The starting design was a 124-residue nanobody directed at a carrier domain-containing protein from Kitasatospora phosalacinea.

Target sequence: MPTTTPHEARTRLLAWVEANANAPADSTSPLVGTHAVLDSLALISLTLLIEELRGRAIDPEDYADLDRFSSVDNILRHYFTTDEQSDGAPGARA

Starting nanobody: QVQLQESGGGLVQAGGSLKLSCTASGLTDDVKLLGWFRQIARKKREFVASIRLRGGSTNYLDSVKGRFIISRDDAKNTLYLQMNSLKPEDTAVYYCAAVAATFSGSTFHPREYWGQGTQVTVSS

This is the structural model for those sequences.
């Protein structure tokens, strides 16, 4: 099953956000909440892109804590981190 | 090719219920999500509910959570929105939507398909 590297995921996620934001955006820009730079449809499309890059669905319980989706940096941290980049988490796979 | 047709809108008193339907035809394998959006007068269109076709997970706008239930009937290619405990602020045109995860080369190009909308009016 193909997986996207963290670097490749960053590039593609940022390209989507930069192209679809209602204001200039970077990897720290808010994606959810009252100051979000994406409208709801763009955010929905971003979650589909995350799933395509992961090669599998986002776990439904993840939607209960929207901090996972609050920025590109947070998406990368939660979904595209290698085991070597996960300090304090024992070798669990997502 | 992908076509969506809403029905079931109408006038209802506050506290009442309506069930919206959306029949879909021409769905391709890259359609990943079906959903409902609404346009409240003088406001931007807002997300209401979605269901992912793979796995069936659902998401809701916070203000409708617990009152609205999205579901689908795969055999009939029909999406539903059961709306309970309706409030005047739910008055809107409701749109059925389908979102496809398509790519042009490596560039992500989601495709969005929309129905014509159905009016829901909740009187106080």
């Amino acid at each position: 099953m193909p997986t996207t590297t963290p670097h490749e995921a960053r590039t593609r996620l940022l390209a989507w956000v930069e192209a679809n934001a209602n204001a200039p955006a970077d990897s720290t820009s808010p994606l959810v909440g009252t100051h979000a730079v994406l409208d709801s449809l763009a955010l929905i499309s971003l979650t589909l892109l995350i799933e395509e890059l992961r090669g599998r669905a986002i776990d439904p319980e993840d939607y209960a804590d929207l901090d996972r989706f609050s920025s590109v940096d947070n998406i990368l941290r939660h979904y595209f981190t290698t085991d070597e980049q996960s300090d304090g988490a024992p070798g669990a796979r997502a | 090719q992908v076509q969506l047709q809403e029905s079931g809108g109408g006038l209802v008193q506050a506290g009442g219920s309506l069930k919206l339907s959306c029949t879909a035809s021409g769905l391709t394998d890259d359609v990943k999500l079906l959903g409902w959006f609404r346009q409240i007068a003088r406001k931007k269109r807002e997300f209401v509910a979605s269901i992912r076709l793979r796995g069936g997970s659902t998401n809701y706008l916070d203000s409708v959570k617990g009152r609205f239930i999205i579901s689908r009937d795969d055999a009939k290619n029909t999406l539903y929105l059961q709306m309970n405990s309706l409030k005047p602020e739910d008055t809107a045109v409701y749109y059925c939507a389908a979102v496809a995860a398509t790519f042009s080369g490596s560039t992500f190009h989601p495709r969005e398909y929309w129905g014509q909308g159905t009016q829901v009016t909740v009187s106080s």

Residues are numbered sequentially along each chain, without an antibody numbering scheme. All structures and binding effects here were computed, not measured, and may be mistaken.

The nanobody sat against a largely helical face of the target. Its CDR3 covered the target's W16, L41, S45, L48, L49 and E52, while CDR1 and the framework residues F37 and F47 met the stretch around I44. From CDR2, R52 made polar contacts with the target's T47, E51 and Y63. Each candidate was built on the best design so far, the incumbent, and all mutations were in the nanobody.

## Candidate 1: F108->D

In CDR3, F108 lay against the target's W16, S45, L48 and L49. Compared with the incumbent, the binder carrying F108->D showed a loss of predicted affinity. The aspartate formed a salt bridge with the target's R12 and still touched W16, but the pose shifted. The new charge pair apparently did not make up for the lost hydrophobic cover in this setting.

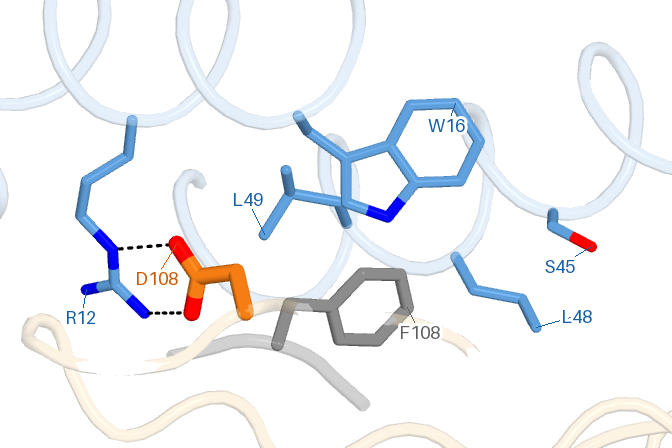
F108->D near the target's R12, W16, S45, L48 and L49, with the old side chain gray, the new one orange and target residues blue. Each close-up shows one of several predicted models, with close polar atoms joined by dashes; only those that persist from model to model count as bonds in the text.

## Candidate 2: F108->D and H109->I

The same mutation of F108 was joined by one at its neighbor H109, which had no stable contact with the target. The pair was predicted to be unfavorable for binding. No reliable pose emerged, leaving no contacts to interpret, and the starting design remained the incumbent.

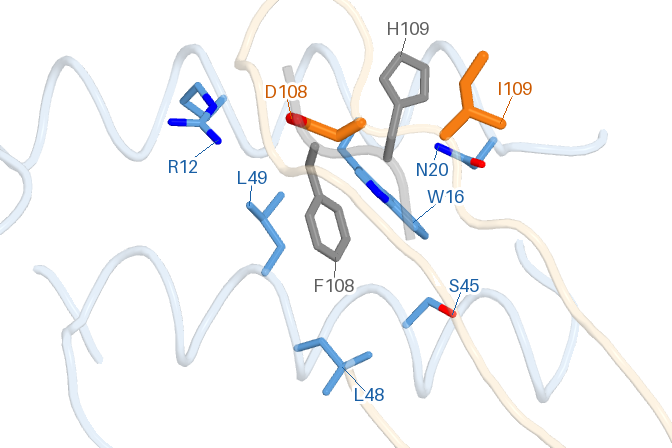
F108->D and H109->I, with the target's R12, W16, N20, S45, L48 and L49.

## Candidate 3: V31->I and V99->I

V31 in CDR1 made no lasting target contact, while V99 in CDR3 rested on the target's L48. With both changed to isoleucine, affinity was expected to increase, and this became the incumbent. I31 stayed out of contact, I99 kept L48, and the binder's L33 also reached that leucine, though some packing elsewhere was lost. A slightly larger side chain may have fitted better around L48, but neither mutation was tested alone.

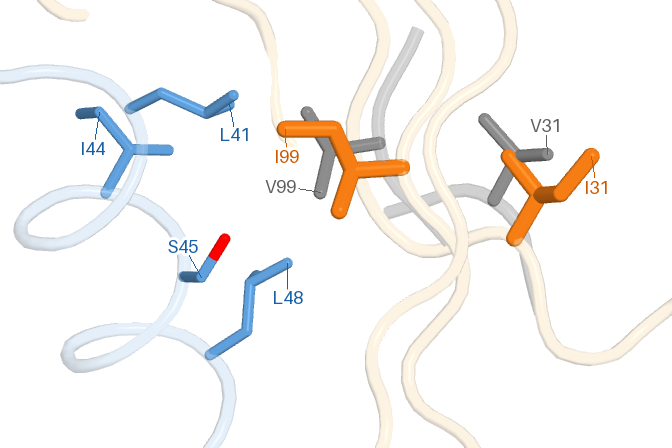
V99->I and V31->I, with the target's L41, I44, S45 and L48.

## Candidate 4: R52->M and S106->A

R52 hydrogen-bonded to the target's T47 and Y63, lay against L48 and formed a salt bridge with E51. S106 in CDR3 only grazed the target's R12. The predicted affinity marked a decline from the incumbent. M52 touched L48 and E51 without any of the polar bonds, and A106 gained a backbone hydrogen bond to R12. Losing the arginine's charged, hydrogen-bonding tip was the likelier cause.

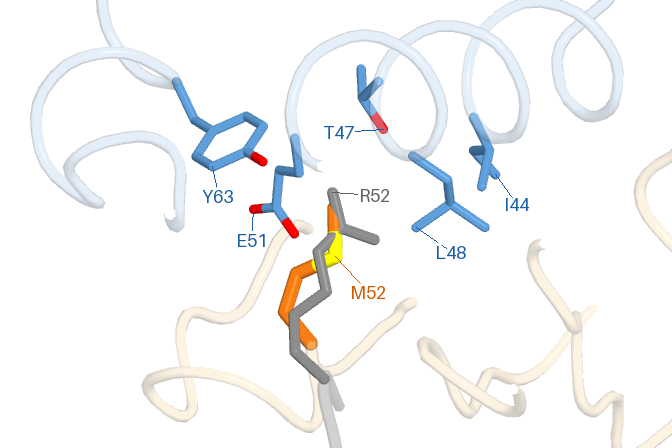
R52->M beside the target's I44, T47, L48, E51 and Y63.

## Candidate 5: R54->H and F103->I

R54 in CDR2 brushed the target's loop residues G55 and R56, and F103 in CDR3 sat on L49 and E52. Relative to the incumbent, the double mutant showed a large loss of computed affinity. H54 had no stable contact, while I103 kept both of the phenylalanine's partners and added L53. The binder's K32 gained a salt bridge to E52, and its L33 left L48. These contacts did not explain so large a drop.

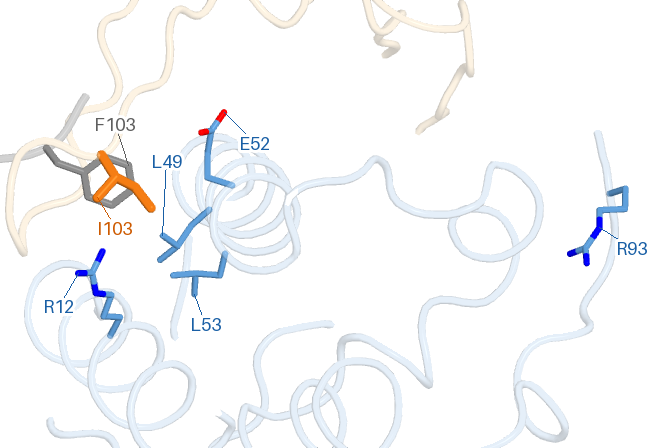
F103->I with the target's R12, L49, E52, L53 and R93.

## Candidate 6: K32->Y and A101->Y

K32 in CDR1 lightly touched the target's L48 and E52, and A101 in CDR3 rested against E52. Tyrosines at both positions were predicted to be strongly unfavorable for binding. The complex could not be modelled with confidence. Two bulky rings may have crowded the same small area, though either could have been responsible.

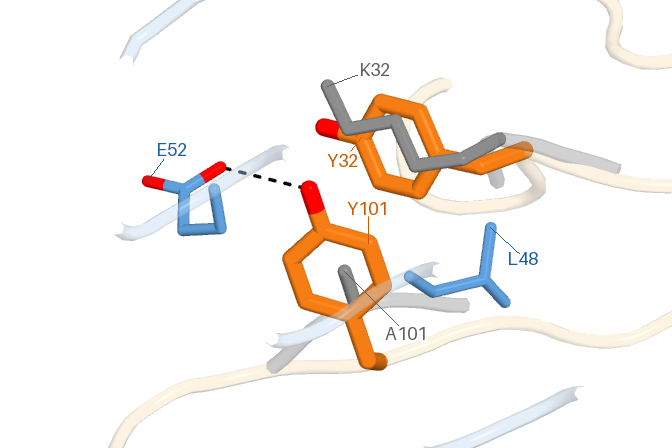
A101->Y and K32->Y near the target's L48 and E52.

## Candidate 7: F108->D and P110->T

F108 still covered the target's W16, S45, L48 and L49, and nearby P110 touched W16 and S45. With these mutations, affinity was predicted to rise, and both were carried forward. D108 paired with the target's R12 and touched L49, T110 kept S45, and the binder's F103 now reached L48.

Replacing the rigid proline may have let the loop accommodate the salt bridge. However, I31 and I99 had also arrived since the aspartate was tried alone, so threonine could not be given sole credit.

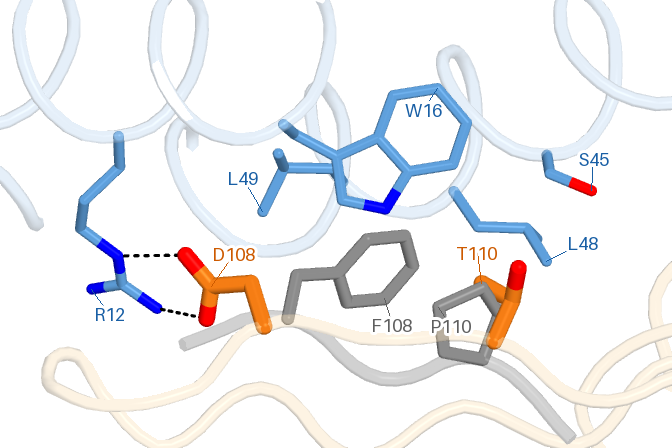
F108->D and P110->T, with the target's R12, W16, S45, L48 and L49.

## Candidate 8: T107->I

T107 in CDR3 had no consistent contact with the target. For T107->I, the prediction was a step down in affinity from the incumbent. The isoleucine found no partner either, although T110 picked up the target's W16. The contacts offered no explanation for the decline.

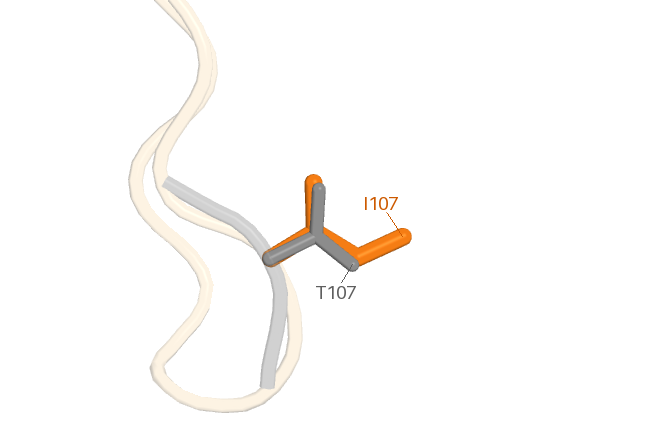
T107->I, with no target residue close enough to be drawn.

## Candidate 9: R54->Y

In this incumbent, R54 made no stable target contact. The binder carrying R54->Y showed essentially no change in predicted affinity, and the arginine was kept. The tyrosine did not engage the target either, which probably explained why the swap mattered so little.

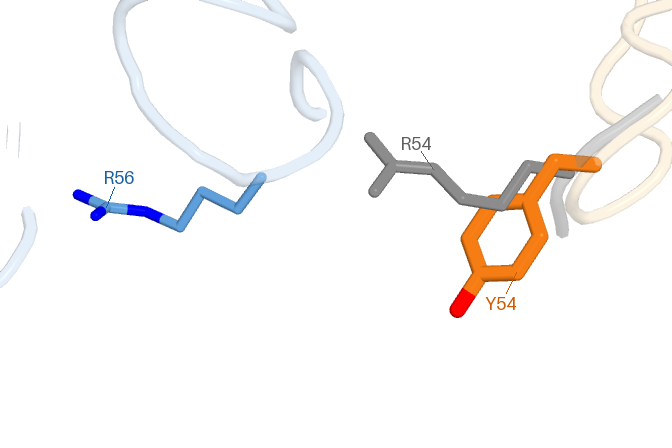
R54->Y near the target's R56.

## Candidate 10: R52->S and I99->V

R52 held its polar network with the target's T47, E51 and Y63, while I99 touched L41 and L48. Shortening both was computed to be very unfavorable for binding. S52 lost steady contact altogether, and V99 kept only L48. Serine was probably too short to replace the arginine's bonds, though the return to valine may have added to the cost.

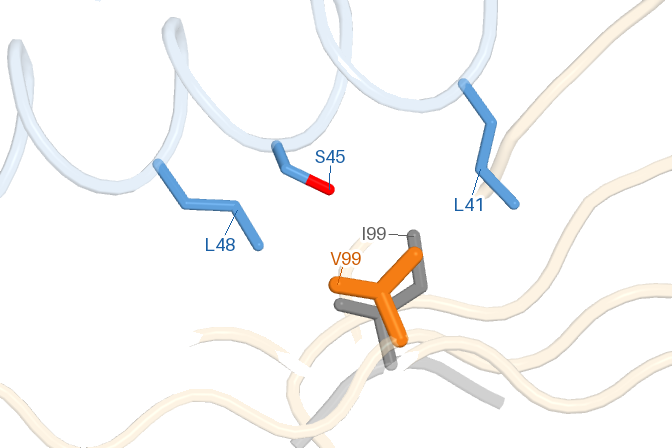
I99->V beside the target's L41, S45 and L48.

## Candidate 11: T110->F

T110 rested on the target's S45. With phenylalanine in its place, affinity was expected to decrease. F110 spread across W16, S45, L48 and L49, the patch once covered by F108, and the binder's S104 gained a backbone hydrogen bond to R12. The broader contact did not account for the result; perhaps the large ring strained the loop.

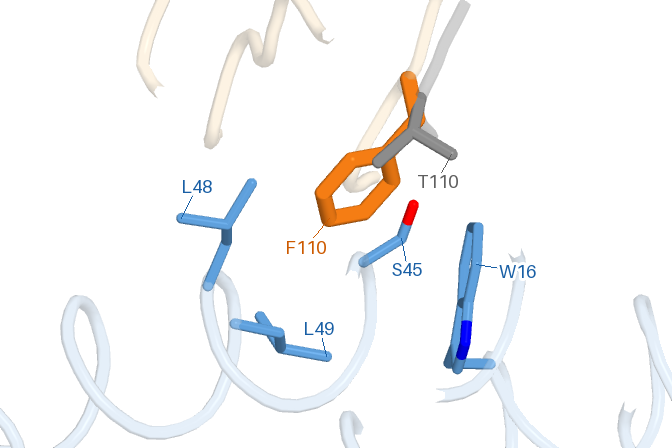
T110->F with the target's W16, S45, L48 and L49.

## Candidate 12: F103->Q and E112->D

F103 lay against the target's L48, L49 and E52, and E112, also in CDR3, touched L41. Predicted affinity fell far below the incumbent's. Q103 left that surface and only skimmed R12, whereas D112 retained L41. This suggested that a polar amide was a poor substitute for a hydrophobic group at 103, although the shorter acid may also have mattered.

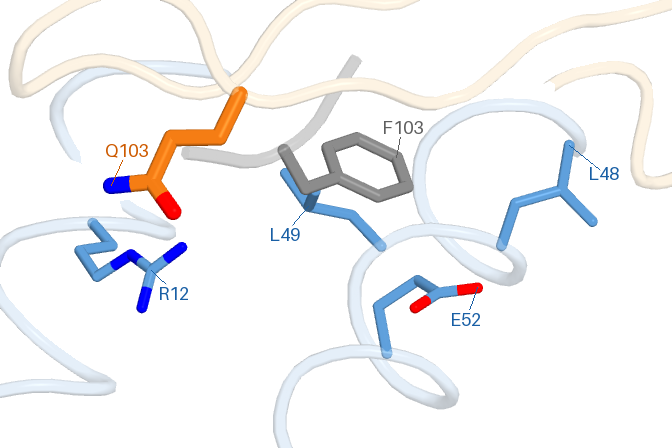
F103->Q near the target's R12, L48, L49 and E52.

## Candidate 13: I99->L and F103->H

I99 contacted the target's L41 and L48, and F103 contacted L48, L49 and E52. Against the incumbent, the binder carrying both mutations showed a steep loss of modelled affinity. L99 preserved the isoleucine's contacts, but H103 kept only E52. The more polar ring seemed the likelier cause, though it was not tested separately.

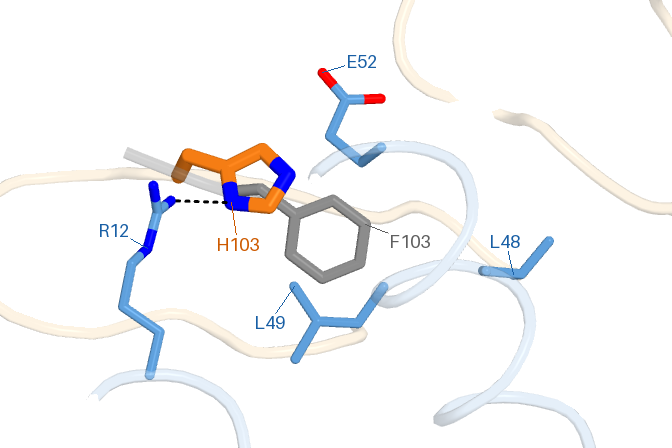
F103->H near the target's R12, L48, L49 and E52.

## Candidate 14: F103->L

Here F103, still on the target's L48, L49 and E52, was changed alone. F103->L was predicted to be favorable for binding and gave a new incumbent. L103 settled against E52 and L53. The binder's K32 formed a salt bridge with E52 and its R52 packed against Y63, while a few other contacts dropped away.

Leucine may have offered a nonpolar shape that let its neighbors seat better. Reaching L53 and gaining the K32 bridge were no guarantee, since candidate 5 did both, with I103 and H54 on an earlier incumbent, and fared far worse.

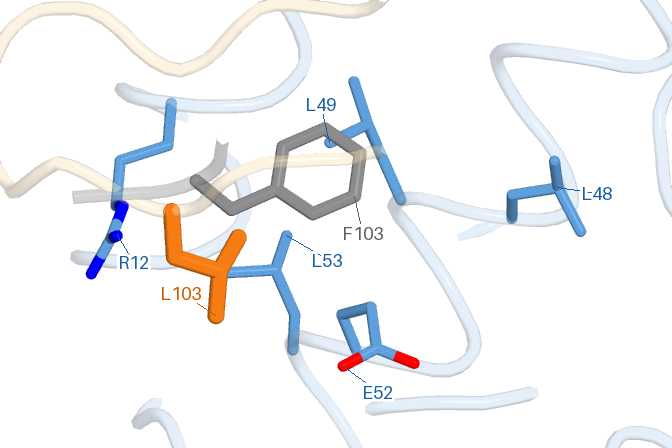
F103->L with the target's R12, L48, L49, E52 and L53.

## Candidate 15: R52->Y and D108->L

R52 was bonded to the target's T47, E51 and Y63, and D108 was paired with R12. With both replaced, affinity was expected to drop sharply. No dependable pose was found. Removing salt bridges on opposite sides of the site plausibly left the binder poorly anchored.

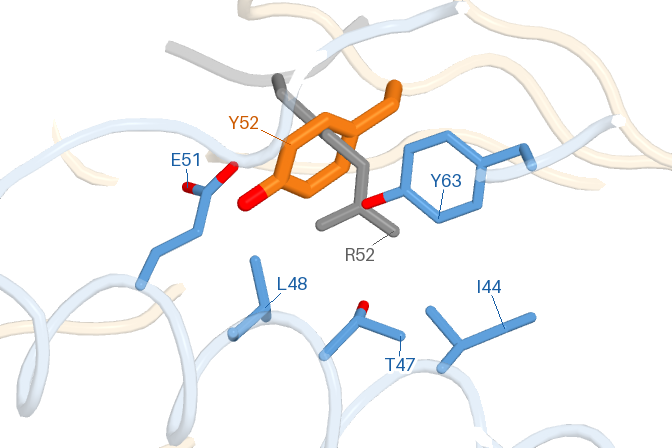
R52->Y beside the target's I44, T47, L48, E51 and Y63.

## Candidate 16: N59->K

N59 in CDR2 leaned on the target's Y63. For N59->K, predicted affinity was about level with the incumbent's, so asparagine stayed. The lysine only grazed Y63, suggesting that this peripheral contact contributed little.

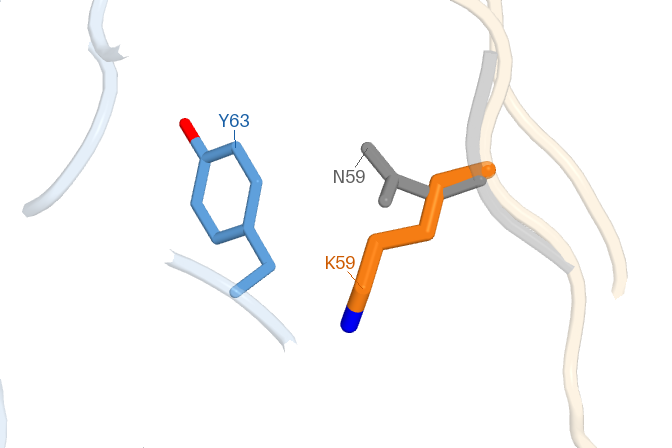
N59->K next to the target's Y63.

## The final design

The best design overall was candidate 14, carrying V31->I, V99->I, F103->L, F108->D and P110->T. Its predicted binding was far better than the starting design's, and its interface was modelled with confidence.

Final nanobody: QVQLQESGGGLVQAGGSLKLSCTASGLTDDIKLLGWFRQIARKKREFVASIRLRGGSTNYLDSVKGRFIISRDDAKNTLYLQMNSLKPEDTAVYYCAAIAATLSGSTDHTREYWGQGTQVTVSS

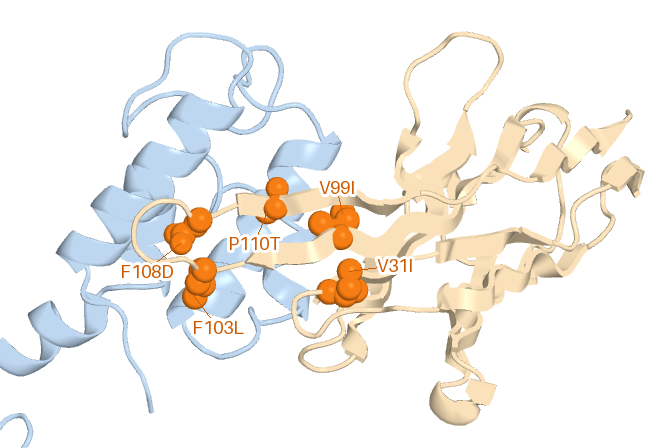
The final complex, with the target pale blue, the binder pale orange and the side chains that differ from the start as orange spheres.

## What this target wants

The predictions favored a nonpolar center bordered by complementary charges. In the final model, the binder's L33, I99 and A101 gathered around the target's L48, framework residues F37 and F47 covered L41 and I44, and T110 met W16, S45 and L49. At binder position 103, leucine against the target's E52 and L53 was preferred to phenylalanine.

At the edges, the models favored arginine at binder position 52 for the target's T47, E51 and Y63, and every candidate that replaced it did worse. The binder's K32 paired with the target's E52, as did R54 in the final model, although tyrosine had earlier been tolerated at 54. Aspartate at 108 complemented the target's R12, but was favored only in the company of T110, I31 and I99.

The predictions argued against phenylalanine at 110, isoleucine at 107 and paired tyrosines at 32 and 101. Glutamine, histidine and isoleucine at 103 also looked risky, though each came with a second mutation. Above all, they favored keeping R52's polar bonds and covering the target's leucines with modestly sized nonpolar side chains.